Engineer: A leucine on a target helix lies beneath two loops of the starting nanobody. The target is a Bacteroidales protein containing a peptidase S24/S26A/S26B/S26C domain.

Its sequence is: MDKIEVANDILLGSISEMLAEGREVKMTPKGSSMHPFIRGDVDIVTLARKDCIGTGDIVLARIGKRYVMHRIIRIDGDDVTLMGDGNTKGVEKCTTADICGTVISITTPSGKSRTPGKGRLWRALKPIRRYLLAIYRKIII

The nanobody starts as: QVQLVETGGGLVQPGGSLRLSCTASGFTFSLYIMTWYRQAPGKQRELVAVIFPGDGATNYTDSVRGRFTISRDNTKNMVYLQMNSLKPEDTAVYYCNVQNSNSWGQGTQVTVSS

Modelled complex:
């Protein structure tokens, strides 16, 4: 079965248009790249376009032909560096123009919603992150 | 396993209407974005309509806006596409899908011809 990159880009393009129009969008992210703060295939996030974005915000961003939902770990003028909270290596680089929207709310299966934090402690703990993630992932099994 | 079954296609005259249905299984239906795509012969598959979880917000490609309506029924795990004022340009195989899935059904043929 062939993967269809175009279909994925088309859907996320439609989401980007809605966000640009000032609409809020809800979706369930995939994967583990935002562990422990967002659980893929479990939590629903609410996205909105925000005028002011900064370090610590969780954003939906276009990286080449792909979209990622990761945290801003550095912003320098128009240059933005992203990293998934659940990643121990690797970053994505883009510009502020590539930011489609910001996660403003995370809703659990129980219906409880929370505002995402800036992740200051988690970013400071990067040198030991792999151990913390290993413990976390054993618990959520 | 994600399974998606499209029904409701057929042959219709220009100006006519059809209602497509999609039965979904193998995932928690209410959590995810549901979509309709279409693919005409020799063309790339294109997004037609999208409906979001939670508030049920929708969006449409410009060529169908005002003529097509996507809806969902989370109790039946069904997504629908009401197609009105059909044009020959709407002729295609229509597919539903879930979010970023690479799982596709067989699709349902819609043919608009005089």
């Amino acid at each position: 079965m062939d993967k269809i990159e175009v279909a994925n880009d088309i859907l996320l393009g439609s989401i980007s248009e809605m966000l640009a129009e000032g609409r809020e969008v809800k979706m369930t992210p995939k994967g583990s790249s935002m562990h422990p703060f967002i659980r893929g295939d479990v939590d629903i996030v609410t996205l909105a376009r925000k005028d002011c974005i900064g370090t610590g915000d969780i954003v939906l961003a276009r990286i080449g032909k792909r979209y990622v939902m990761h945290r801003i770990i550095r912003i320098d003028g128009d240059d933005v560096t992203l990293m998934g909270d659940g990643n121990t290596k690797g970053v994505e680089k883009c510009t502020t123009a590539d930011i489609c929207g910001t996660v403003i709310s995370i809703t659990t299966p129980s219906g409880k919603s929370r505002t995402p934090g800036k992740g200051r402690l988690w970013r400071a703990l990067k040198p030991i992150r792999r151990y913390l993630l290993a413990i976390y992932r054993k618990i959520i099994i | 396993q994600v399974q998606l079954v499209e029904t409701g296609g057929g042959l219709v005259q220009p100006g006519g209407s059809l209602r497509l249905s999609c039965t979904a299984s193998g995932f928690t239906f209410s959590l995810y974005i549901m979509t309709w795509y279409r693919q005409a012969p020799g063309k790339q598959r294109e997004l037609v309509a999208v409906i979001f979880p939670g508030d049920g917000a929708t969006n449409y490609t410009d060529s169908v806006r005002g003529r097509f309506t996507i809806s969902r029924d989370n109790t039946k795990n069904m997504v629908y596409l009401q197609m009105n004022s059909l044009k020959p340009e709407d002729t295609a195989v229509y597919y539903c899908n879930v979010q970023n899935s690479n799982s596709w059904g067989q699709g349902t043929q819609v043919t608009v011809s005089s």

Analyst: Every structure here, and every gain, loss or tie, is a computational estimate rather than a measurement. Numbering runs sequentially along each chain, not by an antibody scheme. Changes are always in the binder, and the parent is the best design so far.

Engineer: In CDR1, Y32 rests against target T28. True or false: Y32R costs some binding.

Analyst: False; predicted binding improves, so this becomes the parent. R32 hydrogen-bonds to target T28 and lies against target I44. Arginine probably suits this mixed surface by pairing a polar tip with a long nonpolar stem.

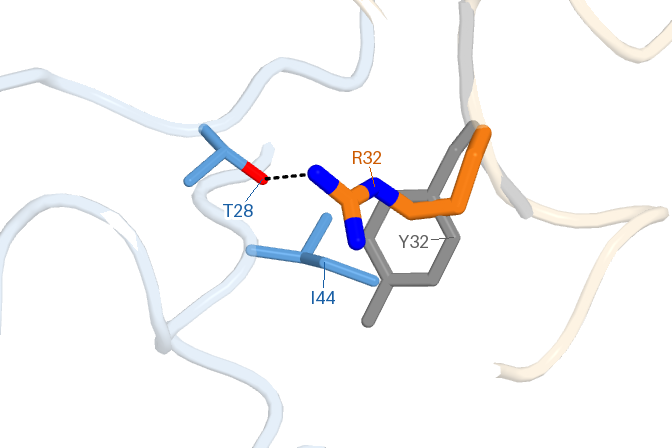
Y32R near target T28 and I44, with the old binder overlaid on the new pose, the old side chain gray, the new one orange and target residues blue. The close-ups each come from a single predicted structure, whose polar contacts are dashed; a bond that most other predictions lack is treated as absent in the text.

Engineer: Does binding survive R32Y, S101G and N102G intact? R32 has those two contacts, while in CDR3, S101 grazes target K30 and N102 hydrogen-bonds to it.

Analyst: No, it weakens sharply in the prediction. Y32 reaches target I44 but lacks the bond to target T28, and neither glycine holds a steady contact. Lost polar contacts and a floppier CDR3 may both contribute.

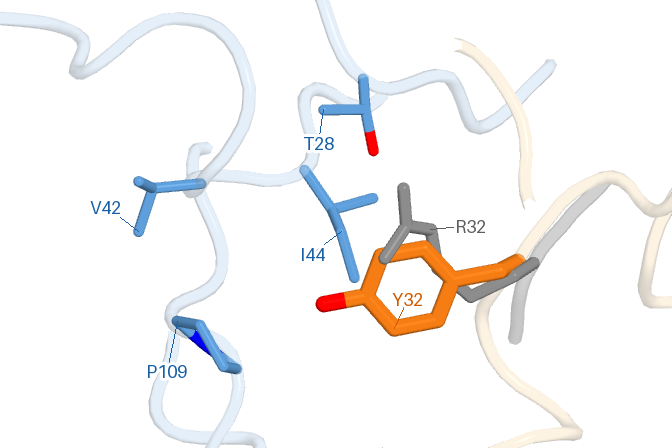
R32Y with target T28, V42, I44 and P109.

Engineer: Which way does binding move with L31G, I33H and Q99Y? L31 contacts target I44, and I33 meets target L11 and M27. Q99 touches target L11 and T28, bonding to the latter's backbone.

Analyst: Steeply downward, by the prediction, and no reliable pose emerges. Removing one hydrophobic side chain while introducing two rings may spoil the fit, but no single change can be blamed.

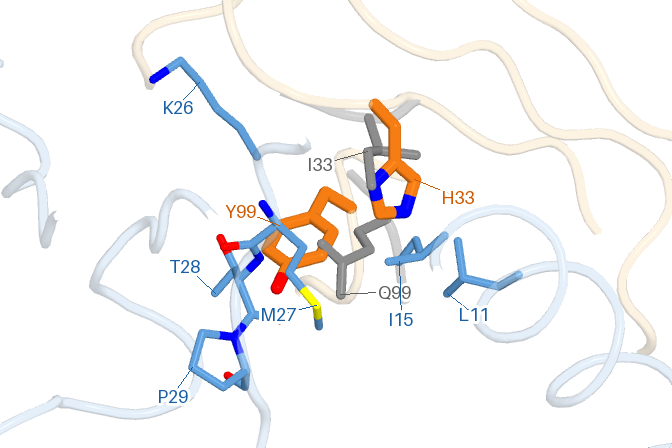
Q99Y and I33H, overlaid on the parent's pose, with target L11, K26, M27 and T28.

Engineer: Would T28I and L31M be worth keeping? The binder's own T28 only brushes target P109, and L31 sits on target I44.

Analyst: Yes, computed binding improves, and both carry forward. Binder I28 skims target P109, S110 and G111, while M31 spreads across target K26, I44 and T107. Broader nonpolar coverage could explain the gain, though the two effects aren't separated.

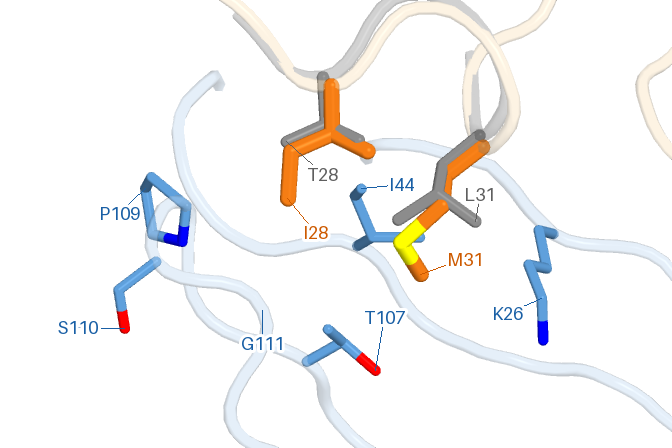
L31M and T28I with target K26, I44, T107 and P109.

Engineer: Tell me if I33P, P53T and D55Q compromise binding. I33 contacts target L11 and M27. In CDR2, P53 grazes target K26, and D55 forms a salt bridge with target R23.

Analyst: They don't; they strengthen predicted binding and give the new parent. P33 meets target K26, while T53 and Q55 only brush target K26 and R23, respectively. Elsewhere, framework E46 gains a salt bridge to target K3, and binder V50 settles on target L11. A small shift in seating may outweigh the lost bridge.

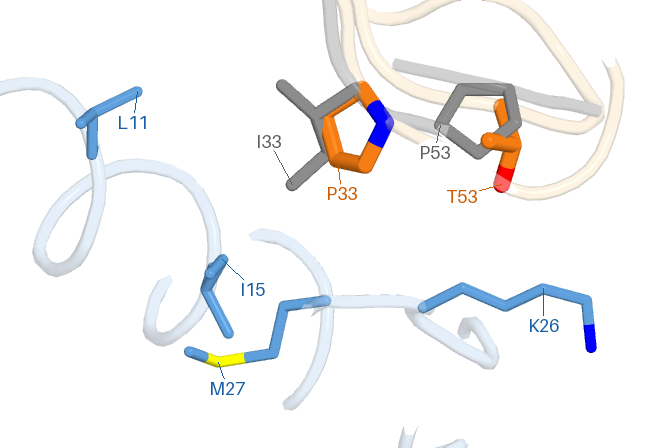
I33P and P53T with target L11, I15, K26 and M27.

Engineer: R32Y with T35N: keep or toss? R32 still engages target T28 and I44, and T35 just reaches target L11.

Analyst: Toss; modelled binding is far worse, with no dependable pose. Tyrosine may forfeit the hydrogen bond again, and polar asparagine is an unlikely partner for leucine, but neither effect is isolated.

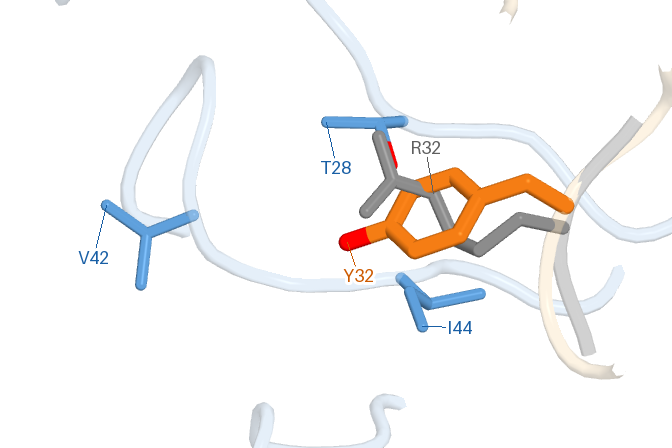
R32Y with target T28, V42 and I44.

Engineer: Take T35I, A57Y and N100R. T35 grazes target L11, and A57 touches target M18. N100 lies against target T28 and K30, hydrogen-bonding to target D41 and the backbone of target T28 and P29. True or false: this costs binding.

Analyst: False; it gains predicted binding and becomes the parent. I35 nestles against target L11. Y57 covers target S14 and M18 and hydrogen-bonds to target E17. R100 gives up the backbone bonds but forms a salt bridge with target D41. Framework Q44 also bonds to target D2 and the backbone of target K3. All three changes look chemically well matched, so any could contribute.

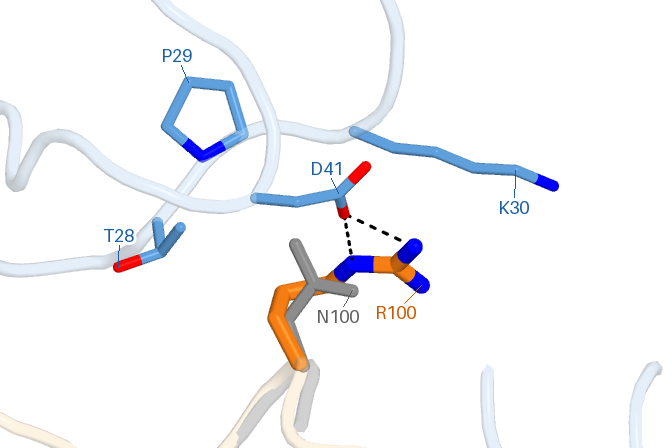
N100R with target T28, P29, K30 and D41.

Engineer: Does binding come through R32Y and Y57P intact? R32 holds target T28 and I44, and Y57 engages target S14, E17 and M18.

Analyst: No, the predicted loss is large. Y32 keeps only target I44. P57 touches target M18 and R23 but no longer target S14 or E17. Losing a hydrogen bond in each of two loops is a plausible cause.

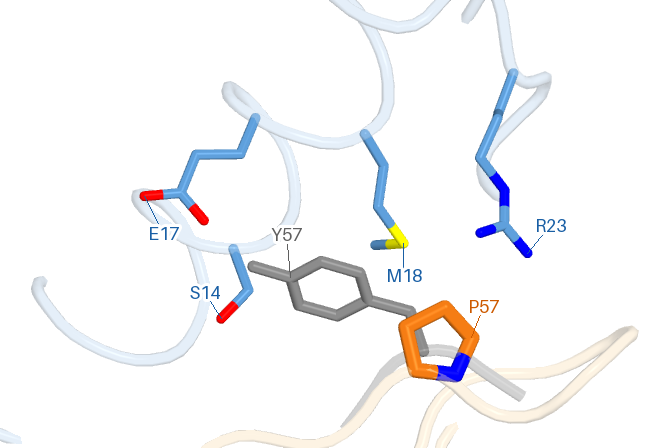
Y57P with target S14, E17, M18 and R23.

Engineer: And the direction for R32Y alone, starting from the same contacts with target T28 and I44?

Analyst: Downward; computed binding deteriorates. Y32 retains target I44 without the bond to target T28, and neighboring M31 slides from target K26 and T107 toward P109 and G111. Arginine probably helps position the loop. The drop is smaller than with Y57P included, suggesting that proline carries its own cost.

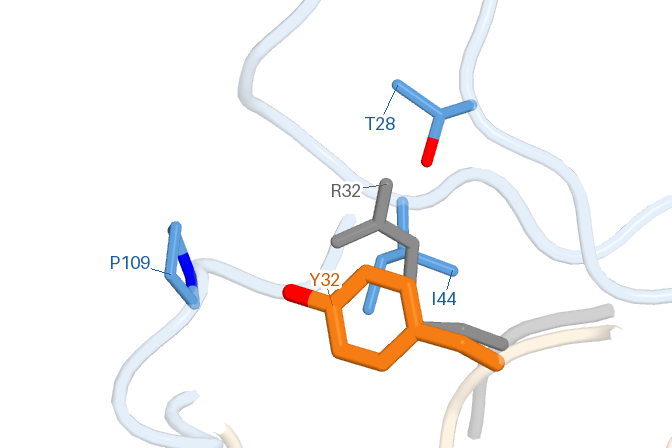
R32Y with target T28, I44 and P109.

Engineer: Are I28L, M31F and V50L worth adopting? Binder I28 skims target T108 through G111, M31 contacts target K26 and T107, and V50 contacts target L11.

Analyst: No, predicted binding declines. Binder L28 meets target I44 and P109, F31 covers target K26, I44 and T107, and L50 stays on target L11. However, binder I35 loses target L11, and binder Q44 loses its bonds to target D2 and K3. The added bulk may unseat contacts farther away.

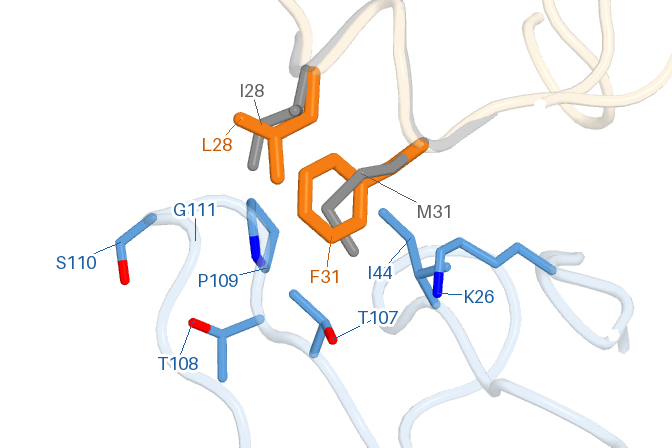
M31F and I28L with target K26, I44, T107 and P109.

Engineer: Tell me whether P33A, F52L and N59G compromise binding. P33 now rests on target M27, and F52 spans target S14, I15, M18 and V25. N59 touches target I10 and hydrogen-bonds to target S14.

Analyst: Yes, severely in the prediction, leaving no trustworthy pose. Every change shrinks a contacting side chain, so together they probably remove too much packing, along with a hydrogen bond.

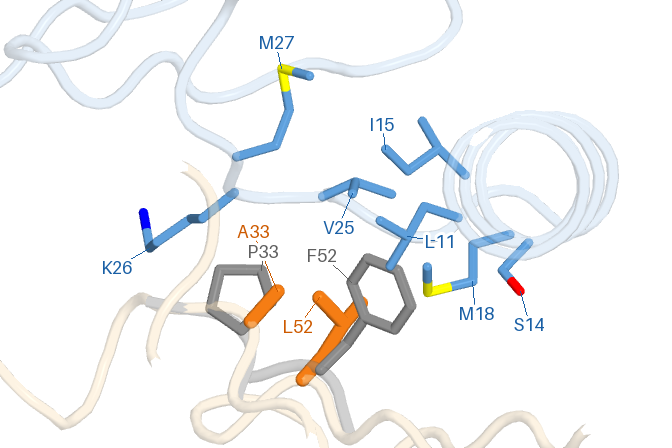
F52L and P33A, overlaid on the parent's pose, with target S14, I15, M18, V25 and M27.

Engineer: M31T with R100Q: keep or toss? M31 lies on target K26 and T107. R100 lies along target T28 and K30 and pairs with target D41.

Analyst: Toss; expected binding is much worse. T31 only grazes target K26 and I44. Q100 preserves the packing but offers target D41 a neutral hydrogen bond in place of a salt bridge. Shorter reach and lost charge could each matter.

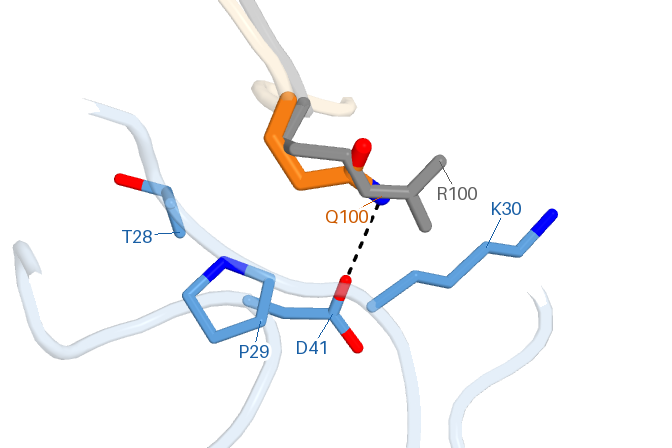
R100Q with target T28, P29, K30 and D41.

Engineer: Consider Y57I, N59V and R100A. Y57 covers target S14 and M18 and bonds to target E17. N59 engages target I10 and S14, and R100 engages target T28, K30 and D41. True or false: binding is lost.

Analyst: True, the predicted loss is heavy. I57 contacts target M18 and R23, V59 merely brushes target I10 and S14, and A100 keeps only target T28. These nonpolar side chains cannot replace the two hydrogen bonds and the salt bridge, which likely explains the decline.

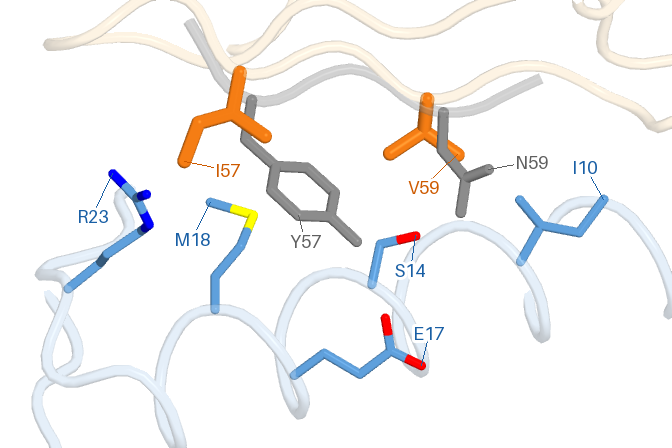
Y57I and N59V with target I10, S14, E17, M18 and R23.

Engineer: Does binding survive F52M intact? F52 sits across target S14, I15, M18 and V25.

Analyst: No, modelled binding weakens. M52 keeps target I15 and M18 and adds target L11, but loses target S14 and V25. A broad ring apparently spans the gap between helix and strand better than a flexible chain.

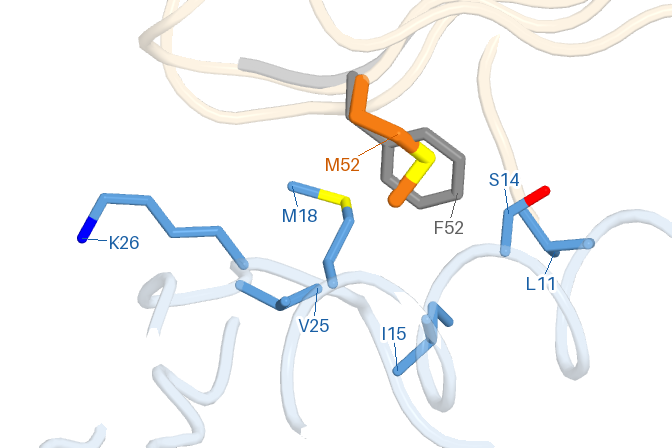
F52M with target L11, S14, I15, M18 and V25.

Engineer: What direction does binding take with M31L, given M31's contacts with target K26 and T107?

Analyst: Essentially none is predicted, so the parent stays. L31 keeps target K26 and trades target T107 for I44. Either medium-sized hydrophobic residue seems to serve. That hints that T28I contributed to the earlier paired gain, although the parent has since changed.

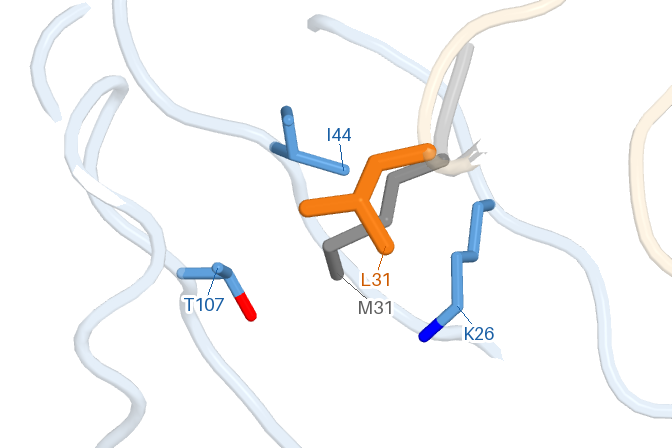
M31L with target K26, I44 and T107.

Engineer: Which design is best overall?

Analyst: The one carrying T28I, L31M, Y32R, I33P, T35I, P53T, D55Q, A57Y and N100R. Its predicted binding is far better than the start's, and its interface is modelled with confidence.

Its sequence is: QVQLVETGGGLVQPGGSLRLSCTASGFIFSMRPMIWYRQAPGKQRELVAVIFTGQGYTNYTDSVRGRFTISRDNTKNMVYLQMNSLKPEDTAVYYCNVQRSNSWGQGTQVTVSS

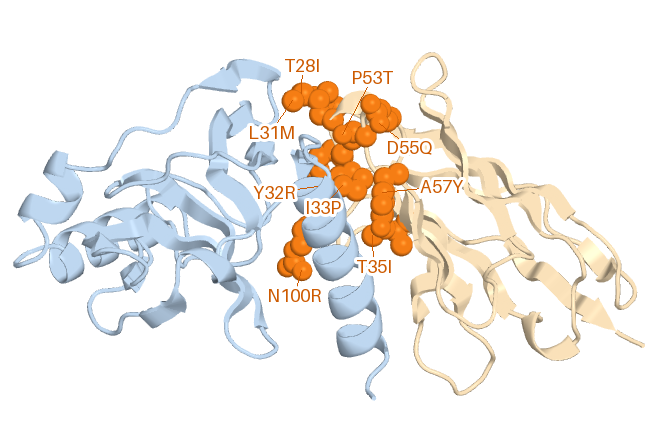
The whole final complex, with the target pale blue, the binder pale orange and side chains that differ from the start shown as orange spheres.

Engineer: What does this target want from a binder?

Analyst: The predictions favor a hydrophobic center with polar contacts around it. Binder I35, L47 and V50 gather around target L11, while aromatic F52 bridges target I15, M18 and V25. Binder R32 bonds to target T28 and packs against target I44, with methionine or leucine beside it at 31. The preferences at 32 and 52 are the firmest, because single changes support them.

With less certainty, they favor proline at binder position 33 and polar partners at the rim: binder Y57 for target E17, N59 for target S14, and positively charged R100 for target D41. Binder Q99 bonds to the backbone of target T28, Q55 to target R23, and framework Q44 and E46 hold the target's N-terminal end.

The predictions argue against tyrosine at binder position 32 and giving up the ring at 52. From combined changes, they also discourage small residues at 31, extra bulk at 31 and 50 together, and stripping the polar groups from 57, 59 and 100.